# Editing an antibody Fv against a Vibrio carrier domain-containing protein

The surface covered by this antibody was a patch of short helices and loops on a carrier domain-containing protein from Vibrio. It mixed exposed hydrophobic side chains with acidic and polar ones. Binding was judged from predicted structures, so every contact and outcome here was computed rather than measured.

Target sequence: MNIEQFIIDKLCIDKSEINERKLTRFFDEIDSFAFIDLIAQVENQFNIFVDLMDITFDQKASVNEVIEWFTQYAEN

Starting antibody: VH: EVKLVESGGGLVQPGGSLRLACATSGFTFSDYYMSWVRQPPGKALEWLGFIRNKANSYTTEYSASVKGRFTISRDNSQSSLYLQMNTLRAEDSATYYCARVGDGYTLYFDYWGQGTLVTVSA VL: DIVMTQSPSSLAVSAGEKVTMNCKSSQSLYFAPLNKNLVAWYQQKPGQSPKLLIYWASTRASGVPDRFTGSGSGTDFALTISSVQAEDLAVYYCKQSVRGITFGGGTKLEIK

Backbone model:
């Protein structure tokens, strides 16, 4: 399972809405507590460590931008 | 003016249960996350959990220390927050505060009740 | 788990003096998506419930006198009272909300 599909599943985005919901603001979909939970789940699923200081996106980031960040982060 | 008033504290035996309530007024209750925080006598504050607002479907989060034993709920028609505490232990003895969460992104507690004392006698 | 360590555990000063108390975290409290350090300070006077003083490390809550100043970033934070008054007798708690929610052990301020 790749990180994109994992995050889409954790955000409970319906298959028919994926392309539309990827353009929405990520922090309109979840709050900061839920975001930290998502990070912990990604860390466990993909056996990586996410340093919060490495995050480059802000609160205006789209869902797609956040997914891309995690995808690139995990490849290193 | 924002007011939070806890009730339901008292003396309970180990293994027992207790239900705390927090009556609120002076704000649109359903718009806010609400939280429970406790303080054992002479000790530091400890966060217990929160319940989200209407926009986030009233979902809950718990600290590891109480998850599975404590349940947070709300009655938005009565502007009231609840804490159901099961399987109580001596270390659960504390003053229990309800608090309003200022926002869901930074999770600071902008208003607090006066607290209600729970004593679990060993 | 983020540990919050406050120092000193207690101090006593005369009215009008400046005091600084410290809060150190085991991990950075900078939350990049909000460009904020997610630290709050609470005041608890004897026999009373806590009261919010500072959030986002340095933002004063409504109604808090400007003698209270929050500062710091990353892992090191401070609360400064520029001219202590008798009513400032309290225990002061810092709190993080980056990973979970954790309070420090408190700093007790006494007025001589």
């Amino acid at each position: 399972m790749n990180i994109e599909q994992f995050i889409i599943d954790k955000l409970c985005i319906d298959k028919s809405e994926i392309n539309e919901r990827k353009l929405t603001r990520f922090f309109d979909e979840i709050d900061s507590f839920a975001f930290i939970d998502l990070i912990a789940q990604v860390e466990n699923q993909f056996n990586i460590f996410v340093d919060l200081m490495d995050i480059t996106f802000d609160q205006k980031a789209s869902v797609n931008e956040v997914i891309e960040w995690f995808t690139q982060y995990a490849e290193n | 003016e924002v007011k939070l008033v806890e009730s339901g504290g008292g003396l309970v035996q180990p293994g027992g249960s207790l239900r705390l309530a927090c009556a609120t007024s002076g704000f649109t209750f359903s718009d806010y996350y609400m939280s429970w925080v406790r303080q054992p006598p002479g000790k530091a504050l400890e966060w217990l959990g929160f319940i989200r607002n209407k926009a986030n479907s009233y979902t809950t989060e718990y600290s590891a220390s109480v998850k599975g034993r404590f349940t947070i709920s709300r009655d938005n028609s009565q502007s009231s927050l609840y804490l159901q505490m099961n399987t109580l232990r001596a270390e659960d003895s504390a003053t229990y505060y309800c608090a309003r969460v200022g926002d869901g992104y930074t999770l600071y507690f902008d208003y607090w009740g006066q607290g209600t004392l729970v004593t679990v006698s060993a | 788990d983020i540990v919050m360590t406050q120092s000193p555990s207690s101090l006593a000063v005369s009215a009008g003096e400046k005091v600084t108390m410290n809060c150190k975290s085991s991990q950075s409290l900078y939350f990049a998506p909000l460009n904020k350090n997610l630290v709050a300070w609470y005041q608890q006077k004897p026999g009373q419930s806590p009261k919010l003083l500072i959030y986002w490390a340095s933002t004063r809550a409504s109604g808090v006198p400007d003698r209270f100043t929050g500062s710091g970033s990353g892992t090191d934070f401070a609360l400064t009272i520029s001219s202590v008054q008798a009513e400032d007798l309290a225990v002061y708690y810092c709190k993080q909300s980056v990973r979970g929610i954790t309070f420090g052990g408190g700093t007790k301020l006494e007025i001589k």

Numbering runs sequentially along each chain. HC and LC mark the antibody's heavy and light chains, and residues without either label belong to the target.

In the starting model, the heavy chain gathered around Asp31, Ser32 and Phe33, while LC CDR1 lay across Phe27, Phe35 and the stretch from Met53 to Gln59. Each variant was compared with the parent sequence, meaning the best design up to that point.

## HC phenylalanine 50 to proline

This edit produced weaker predicted binding. HC Phe50, in CDR2, had packed against the target's Phe33, and with proline the complex could not be modelled with confidence. Proline removes the aromatic ring and constrains the backbone, and either effect could have contributed. The edit was dropped.

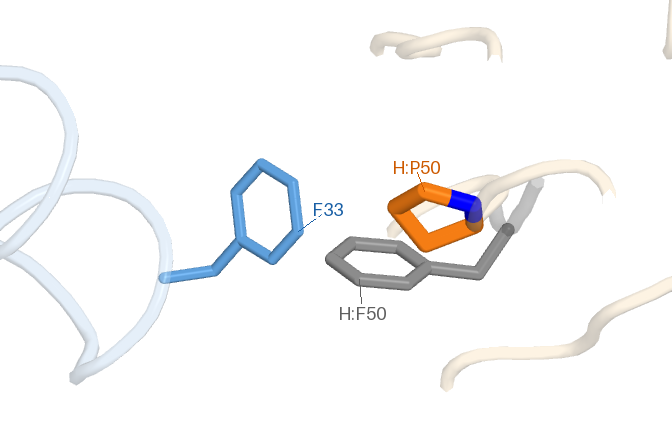
HC phenylalanine 50 to proline near Phe33, with the variant laid onto the parent's pose, the old side chain in gray, the new one in orange and target residues in blue. Here and below, any dashes link polar atoms that lie close in one sampled model; the description keeps to bonds found in a majority of the models.

## LC glycine 100 to histidine

Versus the parent sequence, this variant was predicted to be about as good a binder. LC Gly100, in CDR3, had only grazed Phe33, whereas histidine packed against it. There was evidently room for a ring, but the added contact brought no clear benefit, and glycine stayed.

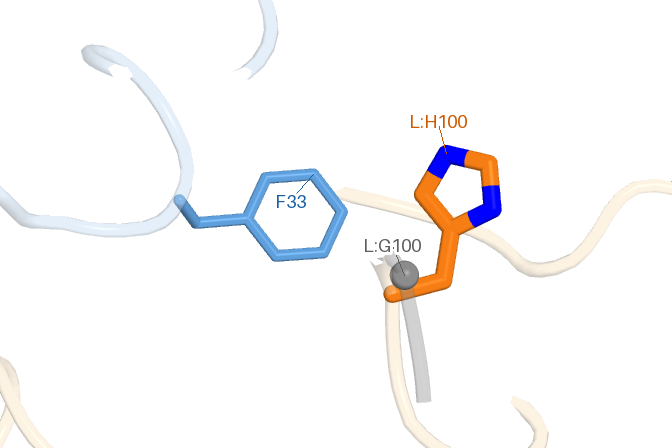
LC glycine 100 to histidine, shown with the target's Phe33.

## HC leucine 107 to phenylalanine

The edit boosted predicted affinity for the target. Both the old and new side chains, in CDR3, packed against Phe33, but a broad aromatic face may have fitted that ring better than branched leucine did. Nearby, HC Gly104 gained a hydrogen bond between its backbone and that of Ser32, suggesting that the loop sat more snugly. This variant became the parent sequence.

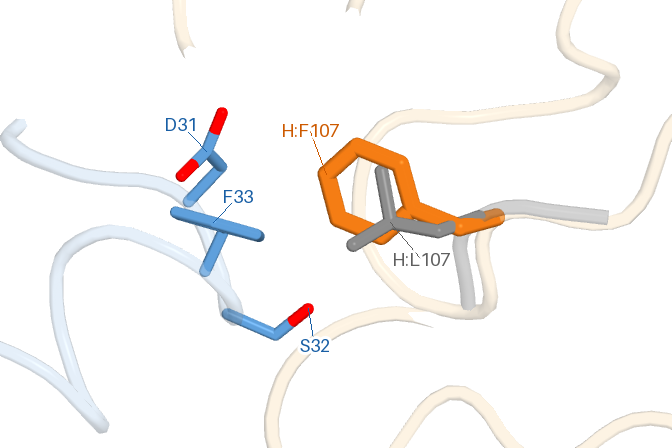
HC leucine 107 to phenylalanine, shown with Asp31, Ser32 and Phe33.

## HC tyrosine 33 to asparagine

With this edit made, the parent sequence was expected to remain the better binder. HC Tyr33, in CDR1, had both packed against Asp31 and hydrogen-bonded to it. Asparagine can also donate hydrogen bonds, but it made no lasting target contact, probably because it was too short.

HC CDR3 was affected too. HC Gly104 lost its bonds to Ser32, and HC Tyr105 lost its packing on Phe27, although it gained a bond to the Ser32 backbone. Tyrosine was retained.

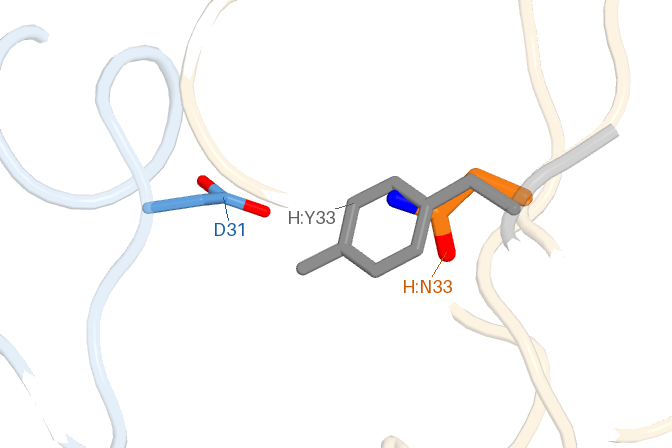
HC tyrosine 33 to asparagine, shown with Asp31.

## LC proline 33 to glutamate

This edit within CDR1 strongly disfavored binding in the prediction. LC Pro33 had nestled among Phe27, Ile55, Phe57 and Asp58, with its backbone hydrogen-bonded to that of Gln59. The variant yielded no reliable pose. A carboxylate would presumably be costly to bury in this largely hydrophobic site, and the edit was discarded.

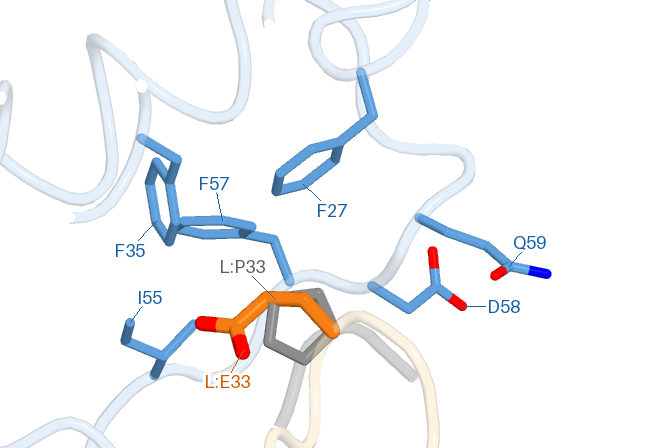
LC proline 33 to glutamate, shown with Phe27, Phe35, Ile55, Phe57, Asp58 and Gln59.

## LC proline 33 to valine

Valine here left predicted binding essentially unaltered. It kept proline's packing partners and the backbone bond to Gln59, and also packed against Gln59, while LC Phe31 lost contact with Phe27. A compact nonpolar side chain therefore seemed to matter more than the proline ring itself. With no clear gain, proline stayed.

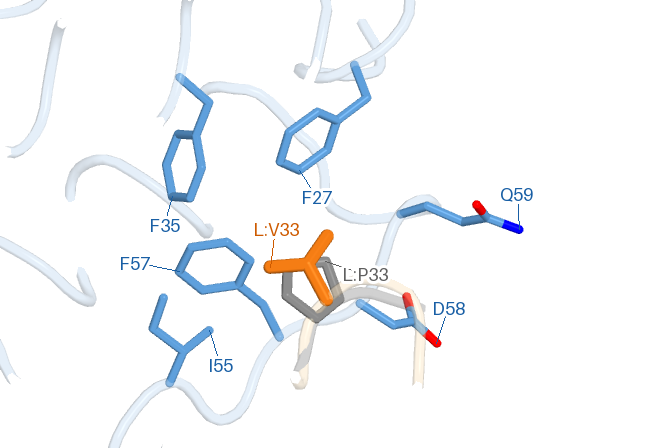
LC proline 33 to valine, shown with Phe27, Phe35, Ile55, Phe57, Asp58 and Gln59.

## LC proline 33 to arginine

Against the parent sequence, this variant was predicted to be a far weaker binder. Proline's close fit among Phe27, Ile55 and Phe57 gave way to an uncertain pose, even though Asp58 might have offered arginine a partner. Taken with glutamate and valine, this suggested that the site excluded long, charged side chains of either sign. The edit was not kept.

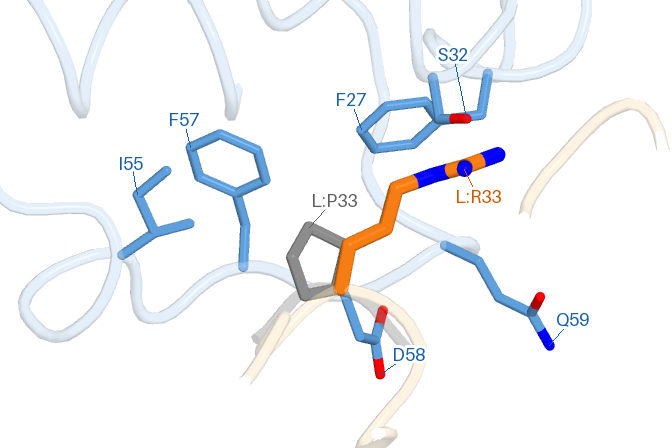
LC proline 33 to arginine, shown with Phe27, Ser32, Ile55, Phe57, Asp58 and Gln59.

## HC tyrosine 105 to glycine

The edit largely spared predicted affinity. HC Tyr105, in CDR3, had packed against Phe27 and Gln59 and bonded to Ser32 through its backbone, whereas glycine only brushed Asp31 and Ser32. HC Gly104 also lost its bonds to Ser32, and LC Pro33 its contact with Asp58. These losses did not explain the level outcome. The parent sequence stood.

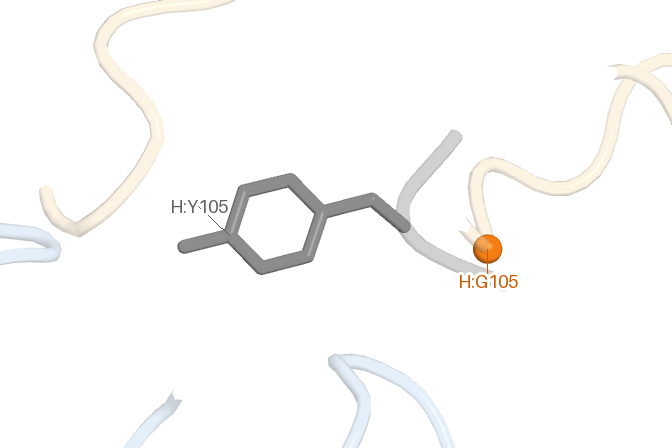
HC tyrosine 105 to glycine, with the parent laid onto the variant's pose and no target residue close enough to draw.

## HC arginine 52 to histidine

With histidine in place, the parent sequence was expected to be by far the better binder. HC Arg52, in CDR2, had formed a salt bridge with Asp31, and the variant could not be placed confidently on the target. Histidine is shorter and mostly uncharged at neutral pH, so it probably could not replace that pairing. Arginine was retained.

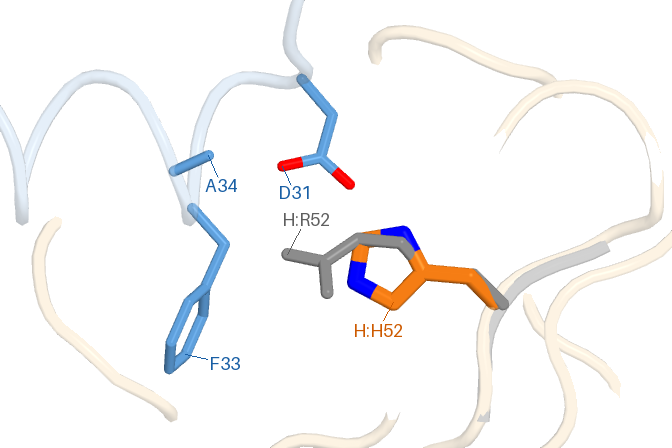
HC arginine 52 to histidine, with the variant laid onto the parent's pose beside Asp31, Phe33 and Ala34.

## HC tyrosine 105 to threonine

This edit had a roughly neutral influence on modelled binding. Threonine kept the backbone bond to Ser32 but gave up the packing against Phe27 and Gln59. Elsewhere, HC Gly104 lost its bonds to Ser32, LC Phe31 traded Phe27 for Ile36, and LC Arg99 gained a salt bridge with Glu43.

As with glycine, the tyrosine ring appeared dispensable despite its contacts. Removing it brought no advantage, so it stayed.

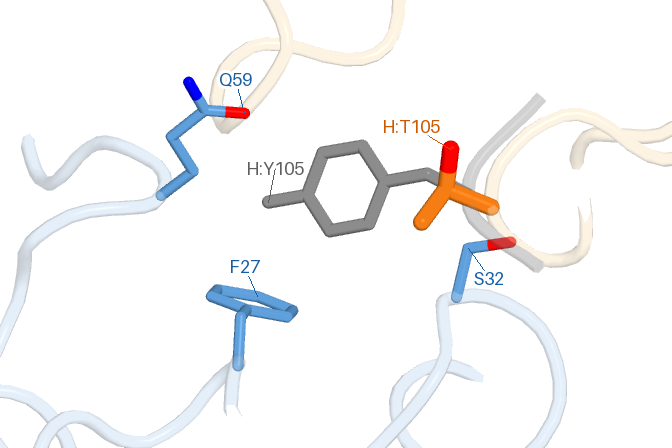
HC tyrosine 105 to threonine, shown with Phe27, Ser32 and Gln59.

## LC tryptophan 56 to valine

This edit produced tighter predicted binding. Neither side chain at this CDR2 position touched the target consistently, and the only other change was that LC Phe31 lost contact with Phe27. The contacts thus offered no explanation, although removing a bulky ring might have let neighboring loops settle differently. The variant, which also carried HC Phe107, became the parent sequence.

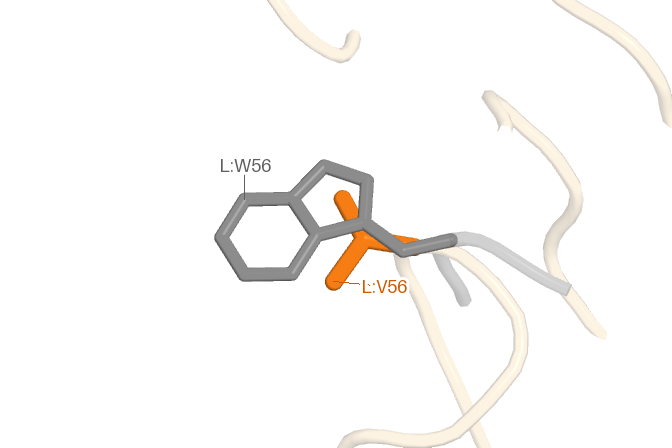
LC tryptophan 56 to valine, with no target residue close enough to draw.

## LC serine 28 to histidine

Versus the new parent sequence, this variant was predicted to bind about equally well. LC Ser28, in CDR1, had just reached Met53, and histidine packed against it. LC Phe31 also gained contact with Ile36, and HC Glu61 no longer sat close to the like-charged Asp37. These changes looked helpful but added up to no clear gain, so serine stayed.

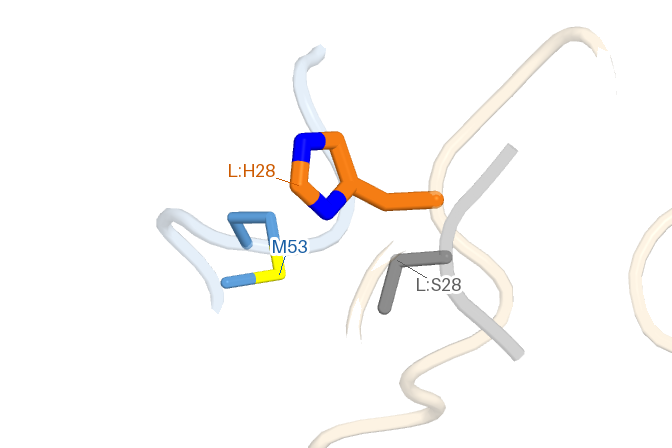
LC serine 28 to histidine, shown with Met53.

## HC phenylalanine 50 to valine

The edit compromised predicted affinity. Valine lost the packing that HC Phe50 had made with Phe33 and found no steady replacement. Relief of the close approach between HC Glu61 and Asp37 did not compensate. Since both proline and valine fared worse, this position seemed to need a side chain large enough to reach Phe33. Phenylalanine was retained.

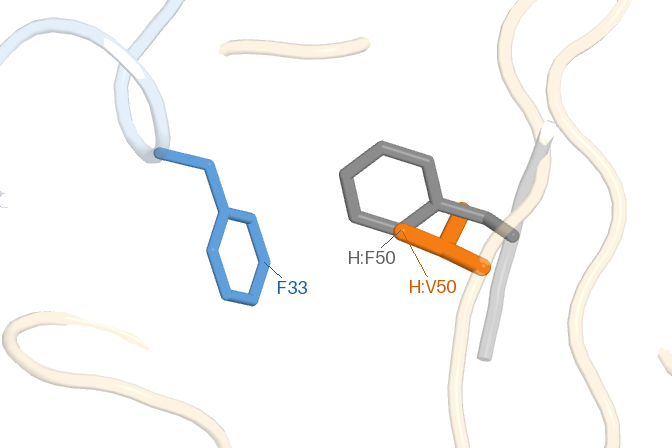
HC phenylalanine 50 to valine, shown with Phe33.

## HC glycine 104 to glutamate

With this edit made, the parent sequence was expected to stay ahead as a binder. HC Gly104, in CDR3, had used its backbone to bond with Ser32. Glutamate kept part of that bonding but lost the link to the Ser32 backbone, and it packed against Asp31. Placing one acid beside another probably cost binding, as may the loss of glycine's flexibility. The edit was dropped.

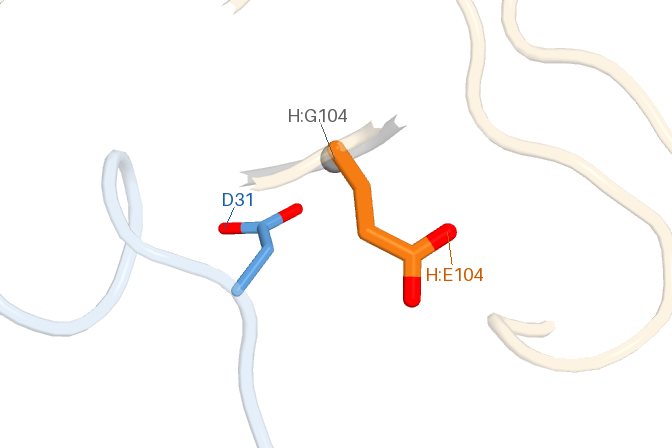
HC glycine 104 to glutamate, shown with Asp31.

## HC arginine 52 to histidine, with LC Val56 present

Repeated on the current parent sequence, this edit strongly disfavored predicted binding. This time histidine was modelled making a hydrogen bond to Asp31 in place of arginine's salt bridge, while LC Arg99 gained a salt bridge with Glu43. Neither made up the loss, suggesting that Asp31 needed a long, positively charged partner. Arginine stayed.

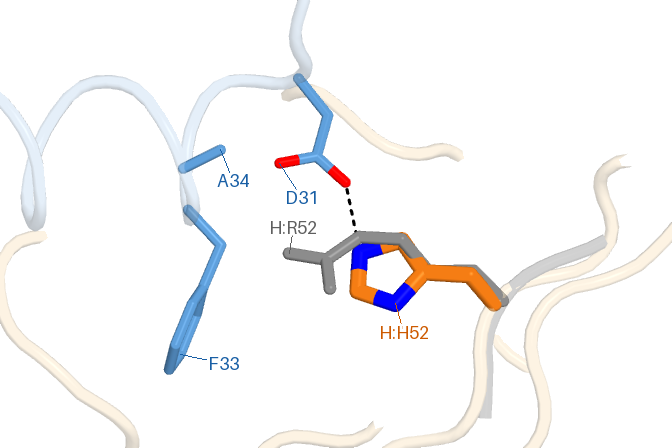
HC arginine 52 to histidine, shown with Asp31, Phe33 and Ala34.

## The resulting design

The best design carried two edits, HC leucine 107 to phenylalanine and LC tryptophan 56 to valine. It was predicted to bind far better than the starting antibody, although confidence in its modelled interface was only moderate.

Final antibody: VH: EVKLVESGGGLVQPGGSLRLACATSGFTFSDYYMSWVRQPPGKALEWLGFIRNKANSYTTEYSASVKGRFTISRDNSQSSLYLQMNTLRAEDSATYYCARVGDGYTFYFDYWGQGTLVTVSA VL: DIVMTQSPSSLAVSAGEKVTMNCKSSQSLYFAPLNKNLVAWYQQKPGQSPKLLIYVASTRASGVPDRFTGSGSGTDFALTISSVQAEDLAVYYCKQSVRGITFGGGTKLEIK

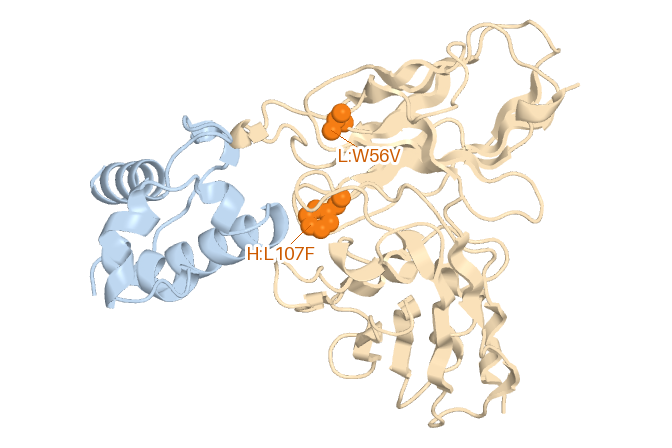
The whole final complex, with the target in pale blue, the antibody in pale orange and the side chains that differ from the start as orange spheres.

## What this target wants from a binder

The predictions favored aromatic packing around Phe33, supplied by HC Phe50 and HC Phe107 alongside the untested HC Trp47. At Asp31, they favored a salt bridge from HC Arg52 and the reach and hydrogen bonding of HC Tyr33. Glycine suited HC position 104, where the backbone met Ser32. The site lined by Phe27 and Ile55 suited a compact nonpolar residue, proline or valine, at LC position 33. Valine was preferred over tryptophan at LC position 56, for reasons that remained unclear.

The edits to avoid, by these predictions, were those that shortened the partners of Asp31 or Phe33, put an acid beside Asp31, or placed a long, charged side chain at LC position 33. Contact alone was a poor guide, since adding histidine at LC position 28 or 100 and removing the ring of HC Tyr105 all left predicted binding about the same.